# Reshaping a nanobody interface on signal recognition particle 19 kDa protein

The surface this nanobody covers is the exposed face of a helix, together with a nearby loop and strand, on the signal recognition particle 19 kDa protein of a Thermoplasmata archaeon. All structures and outcomes here are computed, so every statement about binding is a prediction rather than a measurement.

Target sequence: MVGARDGYFILYPQYFDSRISRGEGRRVPREMAVKRPNAIDVFHAAQTAGFDPELDPDSHHPAFWFHKAGRVLISIDNVDGTKAGLIRVIARYMKK

Starting nanobody: EVQLVESGGGLVQAGGSLRLSCVASGITIGSNAMAWYRQPPGNERDWVATISKEKTYYADSVKGRFTVSRDNAKNTLYLQMNSLEPEDTATYYCWDAKNQIWGQGTLVTVSS

The predicted pose of the binder on its target:
Amino acid sequence: MVGARDGYFILYPQYFDSRISRGEGRRVPREMAVKRPNAIDVFHAAQTAGFDPELDPDSHHPAFWFHKAGRVLISIDNVDGTKAGLIRVIARYMKK
Amino acid sequence: EVQLVESGGGLVQAGGSLRLSCVASGITIGSNAMAWYRQPPGNERDWVATISKEKTYYADSVKGRFTVSRDNAKNTLYLQMNSLEPEDTATYYCWDAKNQIWGQGTLVTVSS
Repeated sequence: MVGARDGYFILYPQYFDSRISRGEGRRVPREMAVKRPNAIDVFHAAQTAGFDPELDPDSHHPAFWFHKAGRVLISIDNVDGTKAGLIRVIARYMKK
Repeated sequence: EVQLVESGGGLVQAGGSLRLSCVASGITIGSNAMAWYRQPPGNERDWVATISKEKTYYADSVKGRFTVSRDNAKNTLYLQMNSLEPEDTATYYCWDAKNQIWGQGTLVTVSS
């Protein structure tokens, strides 16, 4: 149940942000990350990858409580693999 | 053969309204995620609005003024733009997430 919310994997734009360290929330190598990602970028990448995502624009990452950065929810039923694998697939579609 | 063609752009005075259309051919838009982006003169392309299934999402700069919608019978995506401001001057592009295709754009110029 890592990062899940009632059957969803939850993806924050910070996971893909080349401007922050892994300790600050990045979950992909910098070469796979993008500058200044937002939740709509993640949502669009997930749509292109075929995961049927939902966008929650009003949420914020716990470590950045001042910022309504939003998040993306993907049903675990739509993912054949781990959350880490999902994050790497999404990152590929964000690079364009 | 897959195309998105925008129309409805033009010159309008501040405070005015325009409705943009994006007609898709070669694909059925259905419930696919589709978006409007805009590129102001000399600037990068910025996201404006997205519709996916029945949900709509807007950039903060256009909330309350712009409405994205679609008509599946006409295979057309719309952007209703009200209370236009000079800062809305840009070329507006339609984008389809599934096929990763862009339209050619339609120019909107808002004069003060």

Numbering is sequential along each chain, not by an antibody scheme. The target's helix presents Ile40, Phe43, His44, Gln47 and Thr48, its loop Asp52 and Pro53, and its strand Leu55. The binder meets this surface with its three complementarity-determining regions (CDRs) and with framework residues Tyr37 and Trp47. Each variant is made from, and compared with, the working design, meaning the best so far. All replacements are in the binder.

## 1. Ala33→Leu

With Ala33→Leu in CDR1, predicted binding is improved. Alanine reaches only the target's Gln47, whereas leucine also lies against Phe43 and His44. Hydrogen bonds from binder Ser52 to target Gln47 and from the binder's Ala97 backbone to target Thr48 are lost, but the broader nonpolar contact appears to outweigh them. This variant becomes the working design.

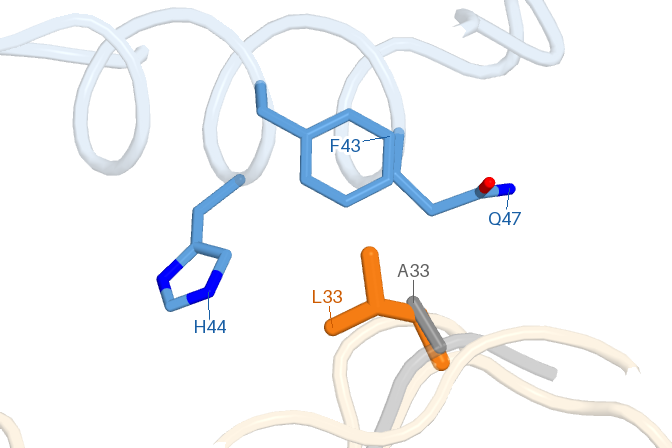
Ala33→Leu beside target Phe43, His44 and Gln47, with the old side chain gray, the new one orange and target residues blue. In every panel, a dashed line is a polar contact in that particular model; the discussion ignores those that don't recur across predictions.

## 2. Ala35→His and Thr50→Gln

Combining Ala35→His in the framework with Thr50→Gln in CDR2 sharply reduces predicted binding. In the working design, Ala35 grazes the target's His44 and Thr50 hydrogen-bonds to it; the variant has no reliable placement. Larger side chains may crowd the histidine, though neither replacement can be blamed individually.

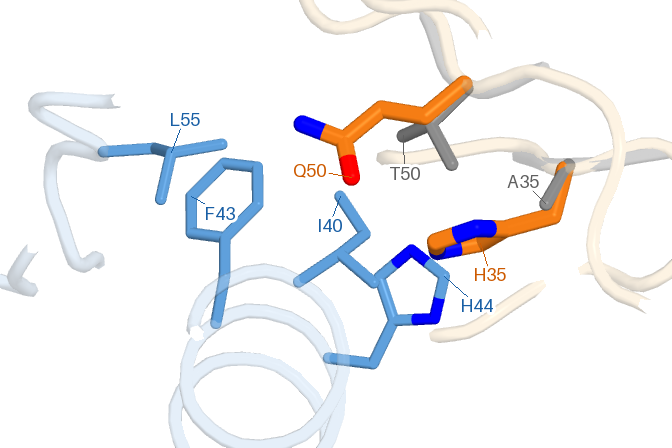
Thr50→Gln and Ala35→His, overlaid on the earlier pose, near target Ile40, Phe43, His44 and Leu55.

## 3. Tyr57→Phe

Tyr57→Phe in CDR2 brings a large reduction in predicted binding. The tyrosine rests against target Phe43 and Leu55, and with phenylalanine the complex cannot be modelled confidently. Only a hydroxyl is removed, and the tyrosine's nonpolar contacts do not explain why it matters.

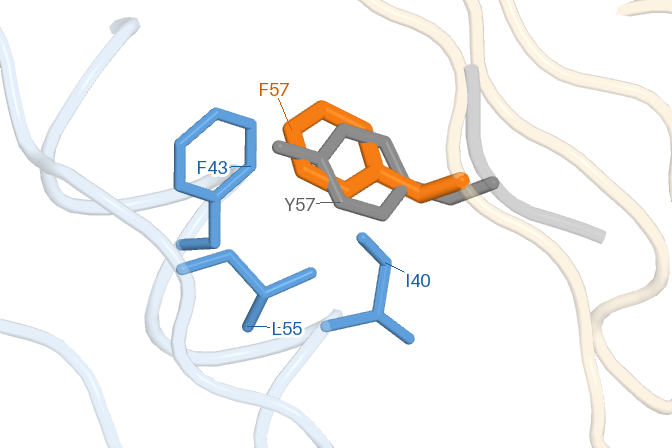
Tyr57→Phe with target Ile40, Phe43 and Leu55.

## 4. Tyr57→Leu

Predicted binding is greatly reduced by Tyr57→Leu, and no dependable pose emerges. Leucine is hydrophobic but lacks the flat ring that covers target Phe43 and Leu55. Since phenylalanine keeps that ring and also fares badly, the position seems to need the whole tyrosine.

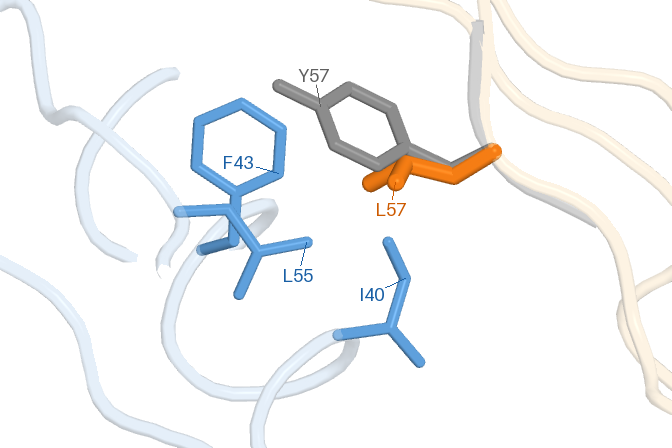
Tyr57→Leu, overlaid on the earlier pose, near target Ile40, Phe43 and Leu55.

## 5. Gln100→Ser

Gln100→Ser in CDR3 leaves predicted binding essentially unchanged. Glutamine leans on the target's Thr48, which the shorter serine only brushes. Meanwhile, binder Ala97 gains contact with target Gln47 and recovers its backbone hydrogen bond to Thr48. The changes may offset each other, and the working design keeps Gln100.

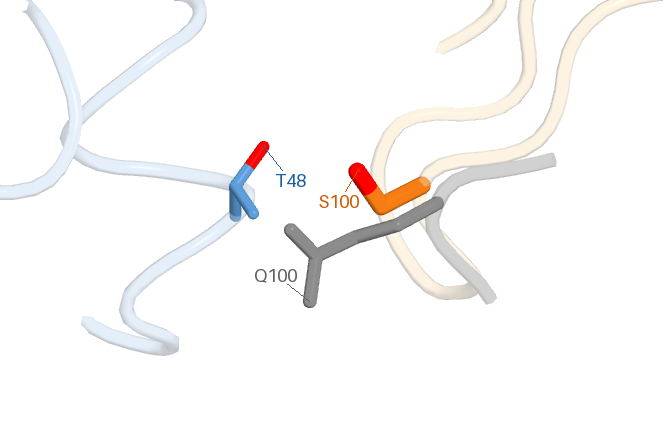
Gln100→Ser next to target Thr48.

## 6. Met34→Ile

Met34→Ile in CDR1 improves predicted binding. Neither side chain makes lasting contact with the target, but binder Ala97 now settles against target Gln47 and regains its backbone hydrogen bond to Thr48. Those contacts also appear in variant 5 without a benefit, so they may not be the whole explanation. This position usually faces a nanobody's core, where a branched isoleucine could steady the loops. The working design adopts Ile34 alongside Leu33.

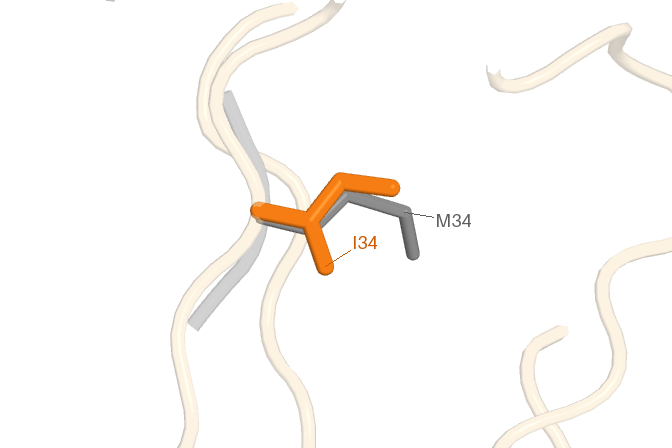
Met34→Ile, with no target residue close enough to be drawn.

## 7. Leu33→Phe

After Leu33→Phe, predicted binding is much reduced. Leucine fits against target Phe43, His44 and Gln47, whereas the phenylalanine variant has no trustworthy arrangement. The benefit of growing beyond alanine seems to have a limit, with a rigid ring too bulky for the space.

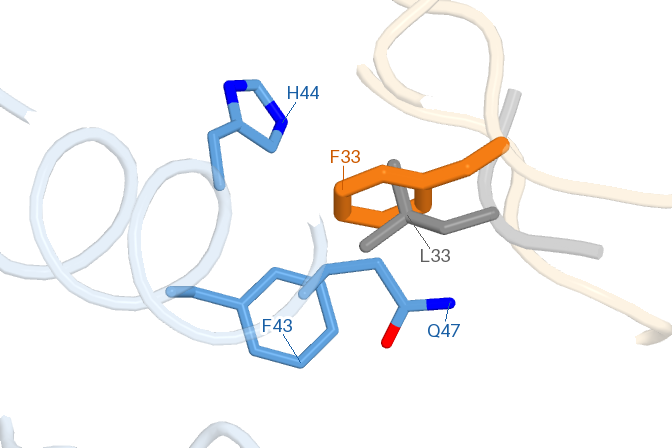
Leu33→Phe among target Phe43, His44 and Gln47.

## 8. Ala97→Val

The CDR3 replacement Ala97→Val greatly reduces predicted binding. Alanine sits against target Gln47 while its backbone hydrogen-bonds to Thr48; with valine, the binder's position is uncertain. A backbone bond requires a close approach, which valine's extra methyl groups may obstruct.

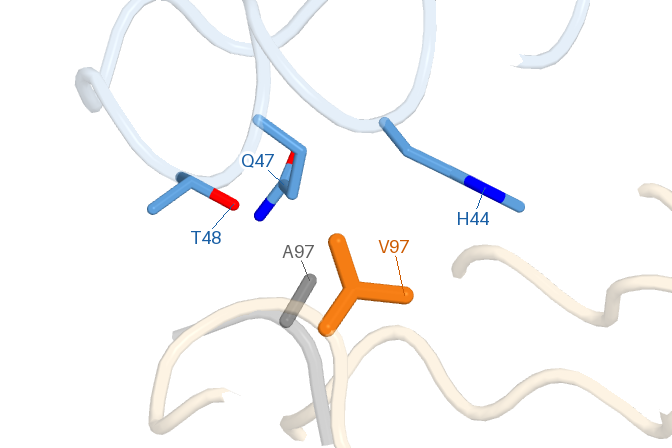
Ala97→Val near target His44, Gln47 and Thr48.

## 9. Lys53→Val and Gln100→Trp

When Lys53→Val in CDR2 accompanies Gln100→Trp, predicted binding is heavily reduced and no convincing complex results. Valine cannot form the lysine's salt bridge with target Asp52, and tryptophan puts a large ring system where glutamine touches Thr48. Lost charge, added bulk or both could be responsible.

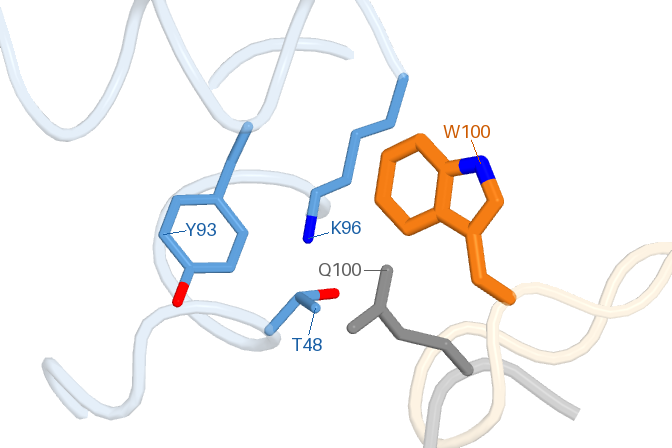
Gln100→Trp with target Thr48, Tyr93 and Lys96.

## 10. Ser52→Met

Ser52→Met in CDR2 reduces predicted binding by a wide margin. Methionine keeps serine's contact with target Phe43 and also reaches Gln47, while binder Ala97 loses touch with that glutamine. So modest a rearrangement does not readily explain the drop. One possibility is that a nonpolar tip is poorly suited to the polar groups nearby.

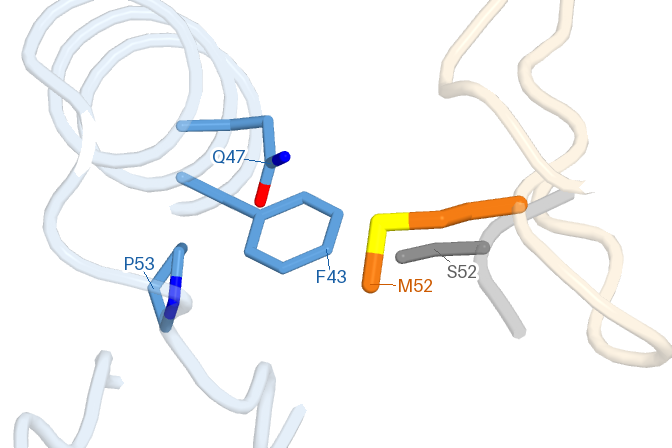
Ser52→Met beside target Phe43, Gln47 and Pro53.

## 11. Ser52→Gly

Predicted binding is also far lower with Ser52→Gly, which leaves the pose unresolved. Glycine removes the side chain that touches target Phe43 and may loosen CDR2. Like methionine, it lacks a side-chain hydrogen-bond donor.

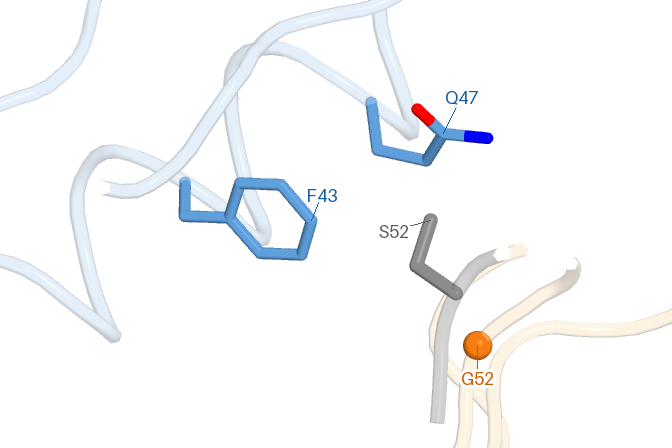
Ser52→Gly near target Phe43 and Gln47.

## 12. Asn32→Gln and Ser52→Lys

With Asn32→Gln in CDR1 and Ser52→Lys together, predicted binding is improved. Binder position 32 has no persistent target contact before or after. Lysine retains serine's contact with target Phe43 and adds a hydrogen bond to Gln47, a salt bridge with Asp52 and a hydrogen bond to the Pro53 backbone.

Lysine's hydrocarbon stem can lie along an aromatic ring while its charged tip reaches oxygen atoms, a combination methionine and glycine cannot offer. That is a plausible explanation, but neither replacement is tested alone, so the credit belongs to the pair. Both enter the working design.

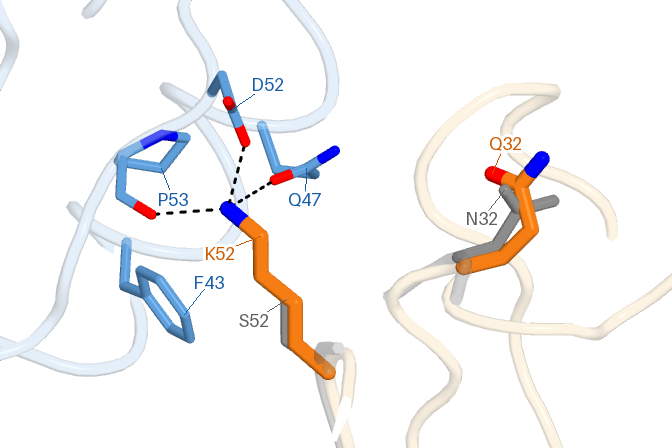
Ser52→Lys and Asn32→Gln, with target Phe43, Gln47, Asp52 and Pro53.

## 13. Thr50→Arg

Thr50→Arg causes a steep reduction in predicted binding, and the binder cannot be placed with confidence. Threonine hydrogen-bonds to target His44 at short range. Arginine can donate hydrogen bonds too, but its long, charged side chain probably does not fit the same space.

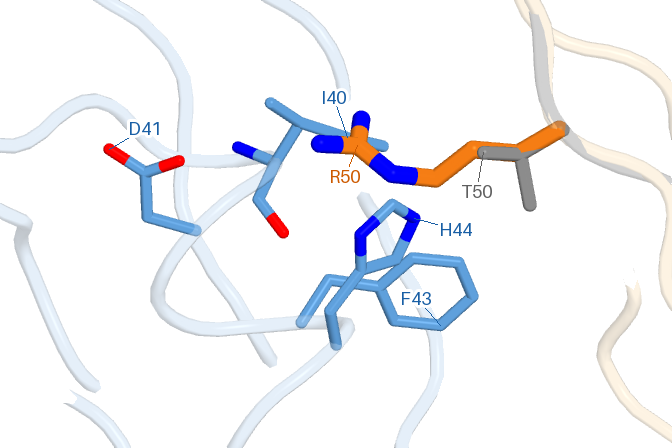
Thr50→Arg, overlaid on the earlier pose, near target Ile40, Asp41, Phe43 and His44.

## 14. Ala97→Glu

For Ala97→Glu, predicted binding is strongly reduced. Alanine's close approach to target Gln47 and Thr48 gives way to an uncertain pose. Both glutamate and valine fare badly here despite their different chemistry, which points to size as the shared difficulty.

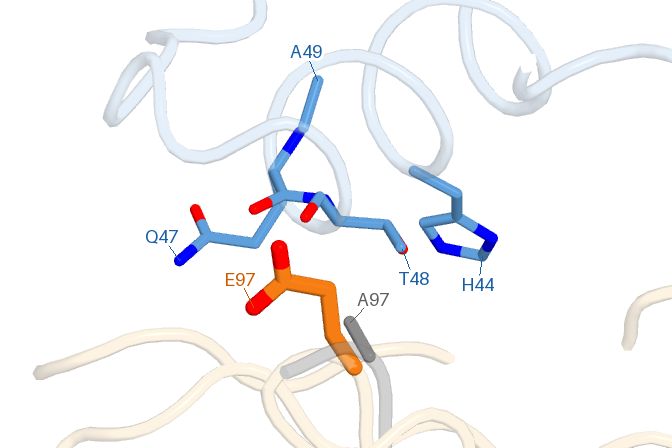
Ala97→Glu, overlaid on the earlier pose, near target His44, Gln47, Thr48 and Ala49.

## 15. Trp95→Asp

Replacing the tryptophan at the base of CDR3, Trp95→Asp, greatly reduces predicted binding. Its broad ring lies against target His44, and the aspartate variant yields no credible complex. A small carboxylate would probably leave a gap and be costly to shield from water.

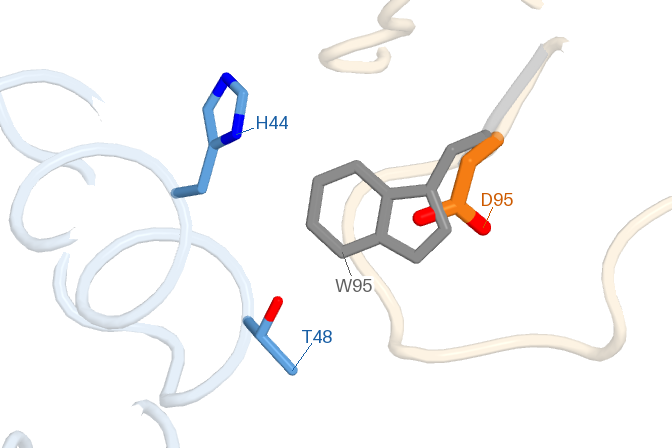
Trp95→Asp, overlaid on the earlier pose, near target His44 and Thr48.

## 16. Thr50→Glu

Predicted binding is markedly reduced with Thr50→Glu. Glutamate could in principle take over threonine's hydrogen bond to target His44, yet no reliable pose is found. With both charges disfavored, the sign of the charge is unlikely to be the main problem.

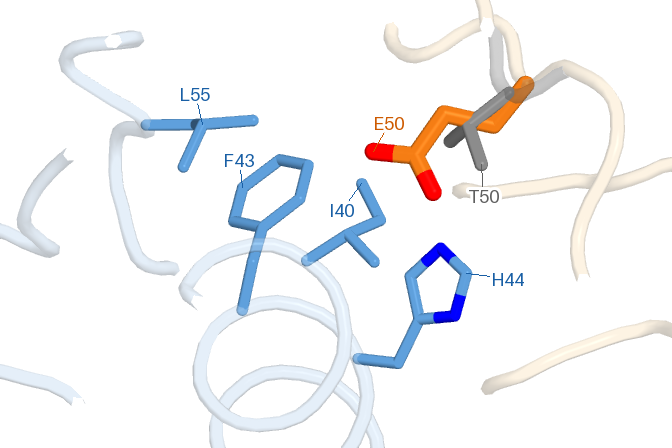
Thr50→Glu, overlaid on the earlier pose, near target Ile40, Phe43, His44 and Leu55.

## 17. Leu33→Tyr

Leu33→Tyr leaves predicted binding much reduced. Leucine's fit against target Phe43, His44 and Gln47 is exchanged for a poorly defined complex. The result matches phenylalanine's, supporting the inference that an aromatic ring is too large or too rigid here.

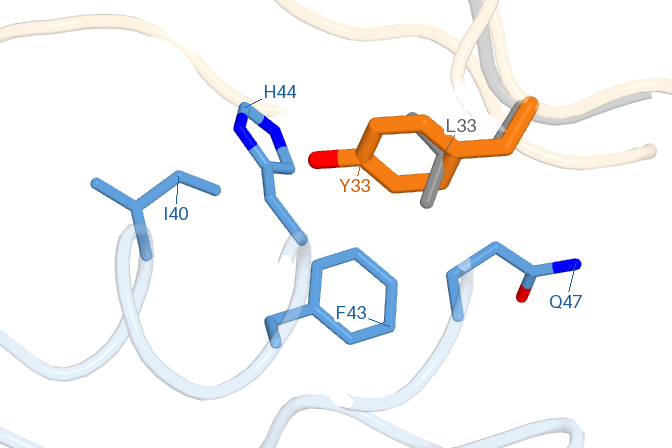
Leu33→Tyr, overlaid on the earlier pose, near target Ile40, Phe43, His44 and Gln47.

## 18. Thr50→Asn

With Thr50→Asn, the reduction in predicted binding is large, and the pose is again doubtful. Asparagine is neutral, polar and only a little larger than threonine, but its amide has a different geometry. Every replacement tried here lacks threonine's compact, branched shape and hydroxyl, suggesting that the hydrogen bond to target His44 depends on a precise fit.

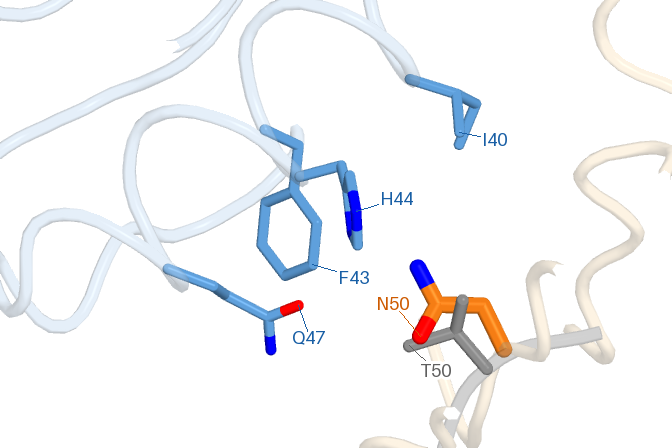
Thr50→Asn with target Ile40, Phe43, His44 and Gln47.

## The resulting design

The best design overall is variant 12, which carries Asn32→Gln, Ala33→Leu, Met34→Ile and Ser52→Lys. Its predicted binding is greatly improved over the start, although the modelled interface is only moderately confident.

Final nanobody: EVQLVESGGGLVQAGGSLRLSCVASGITIGSQLIAWYRQPPGNERDWVATIKKEKTYYADSVKGRFTVSRDNAKNTLYLQMNSLEPEDTATYYCWDAKNQIWGQGTLVTVSS

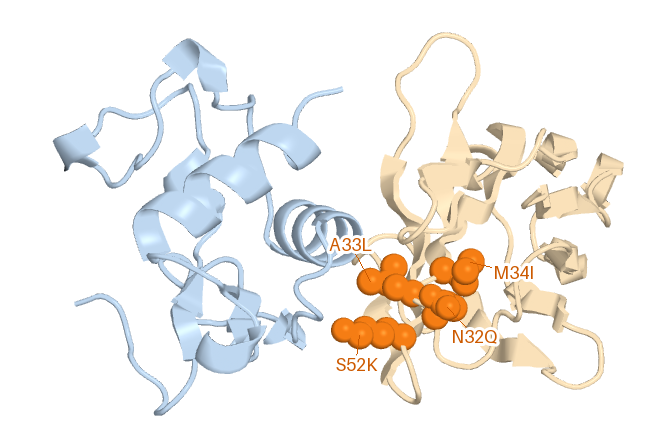
The whole final complex, with the target pale blue, the binder pale orange and side chains that differ from the start as orange spheres.

## What the predictions favor

Along the target's helix, the predictions favor a close fit around Phe43, His44 and Gln47. Binder position 33 does best with a medium aliphatic side chain, leucine. Target His44 is served by the compact hydroxyl of binder Thr50 and the broad ring of Trp95. Framework Tyr37 and Trp47 also meet the histidine, and Trp47 covers target Ile40, but neither is varied. Binder position 57 favors tyrosine against target Phe43 and Leu55.

Toward target Thr48, binder position 97 favors a small residue whose backbone can come close, while position 100 accepts glutamine or serine. At the target's loop, the favored design offers positive charge: binder Lys52, introduced together with Gln32, reaches Gln47, Asp52 and the Pro53 backbone. Binder Lys53 is retained, though its contribution is not isolated. Behind the interface, isoleucine is preferred to methionine at binder position 34.

In the binder, the predictions argue against aromatic rings at 33, larger or charged residues at 50 and 97, methionine or glycine at 52, phenylalanine or leucine at 57, and aspartate at 95.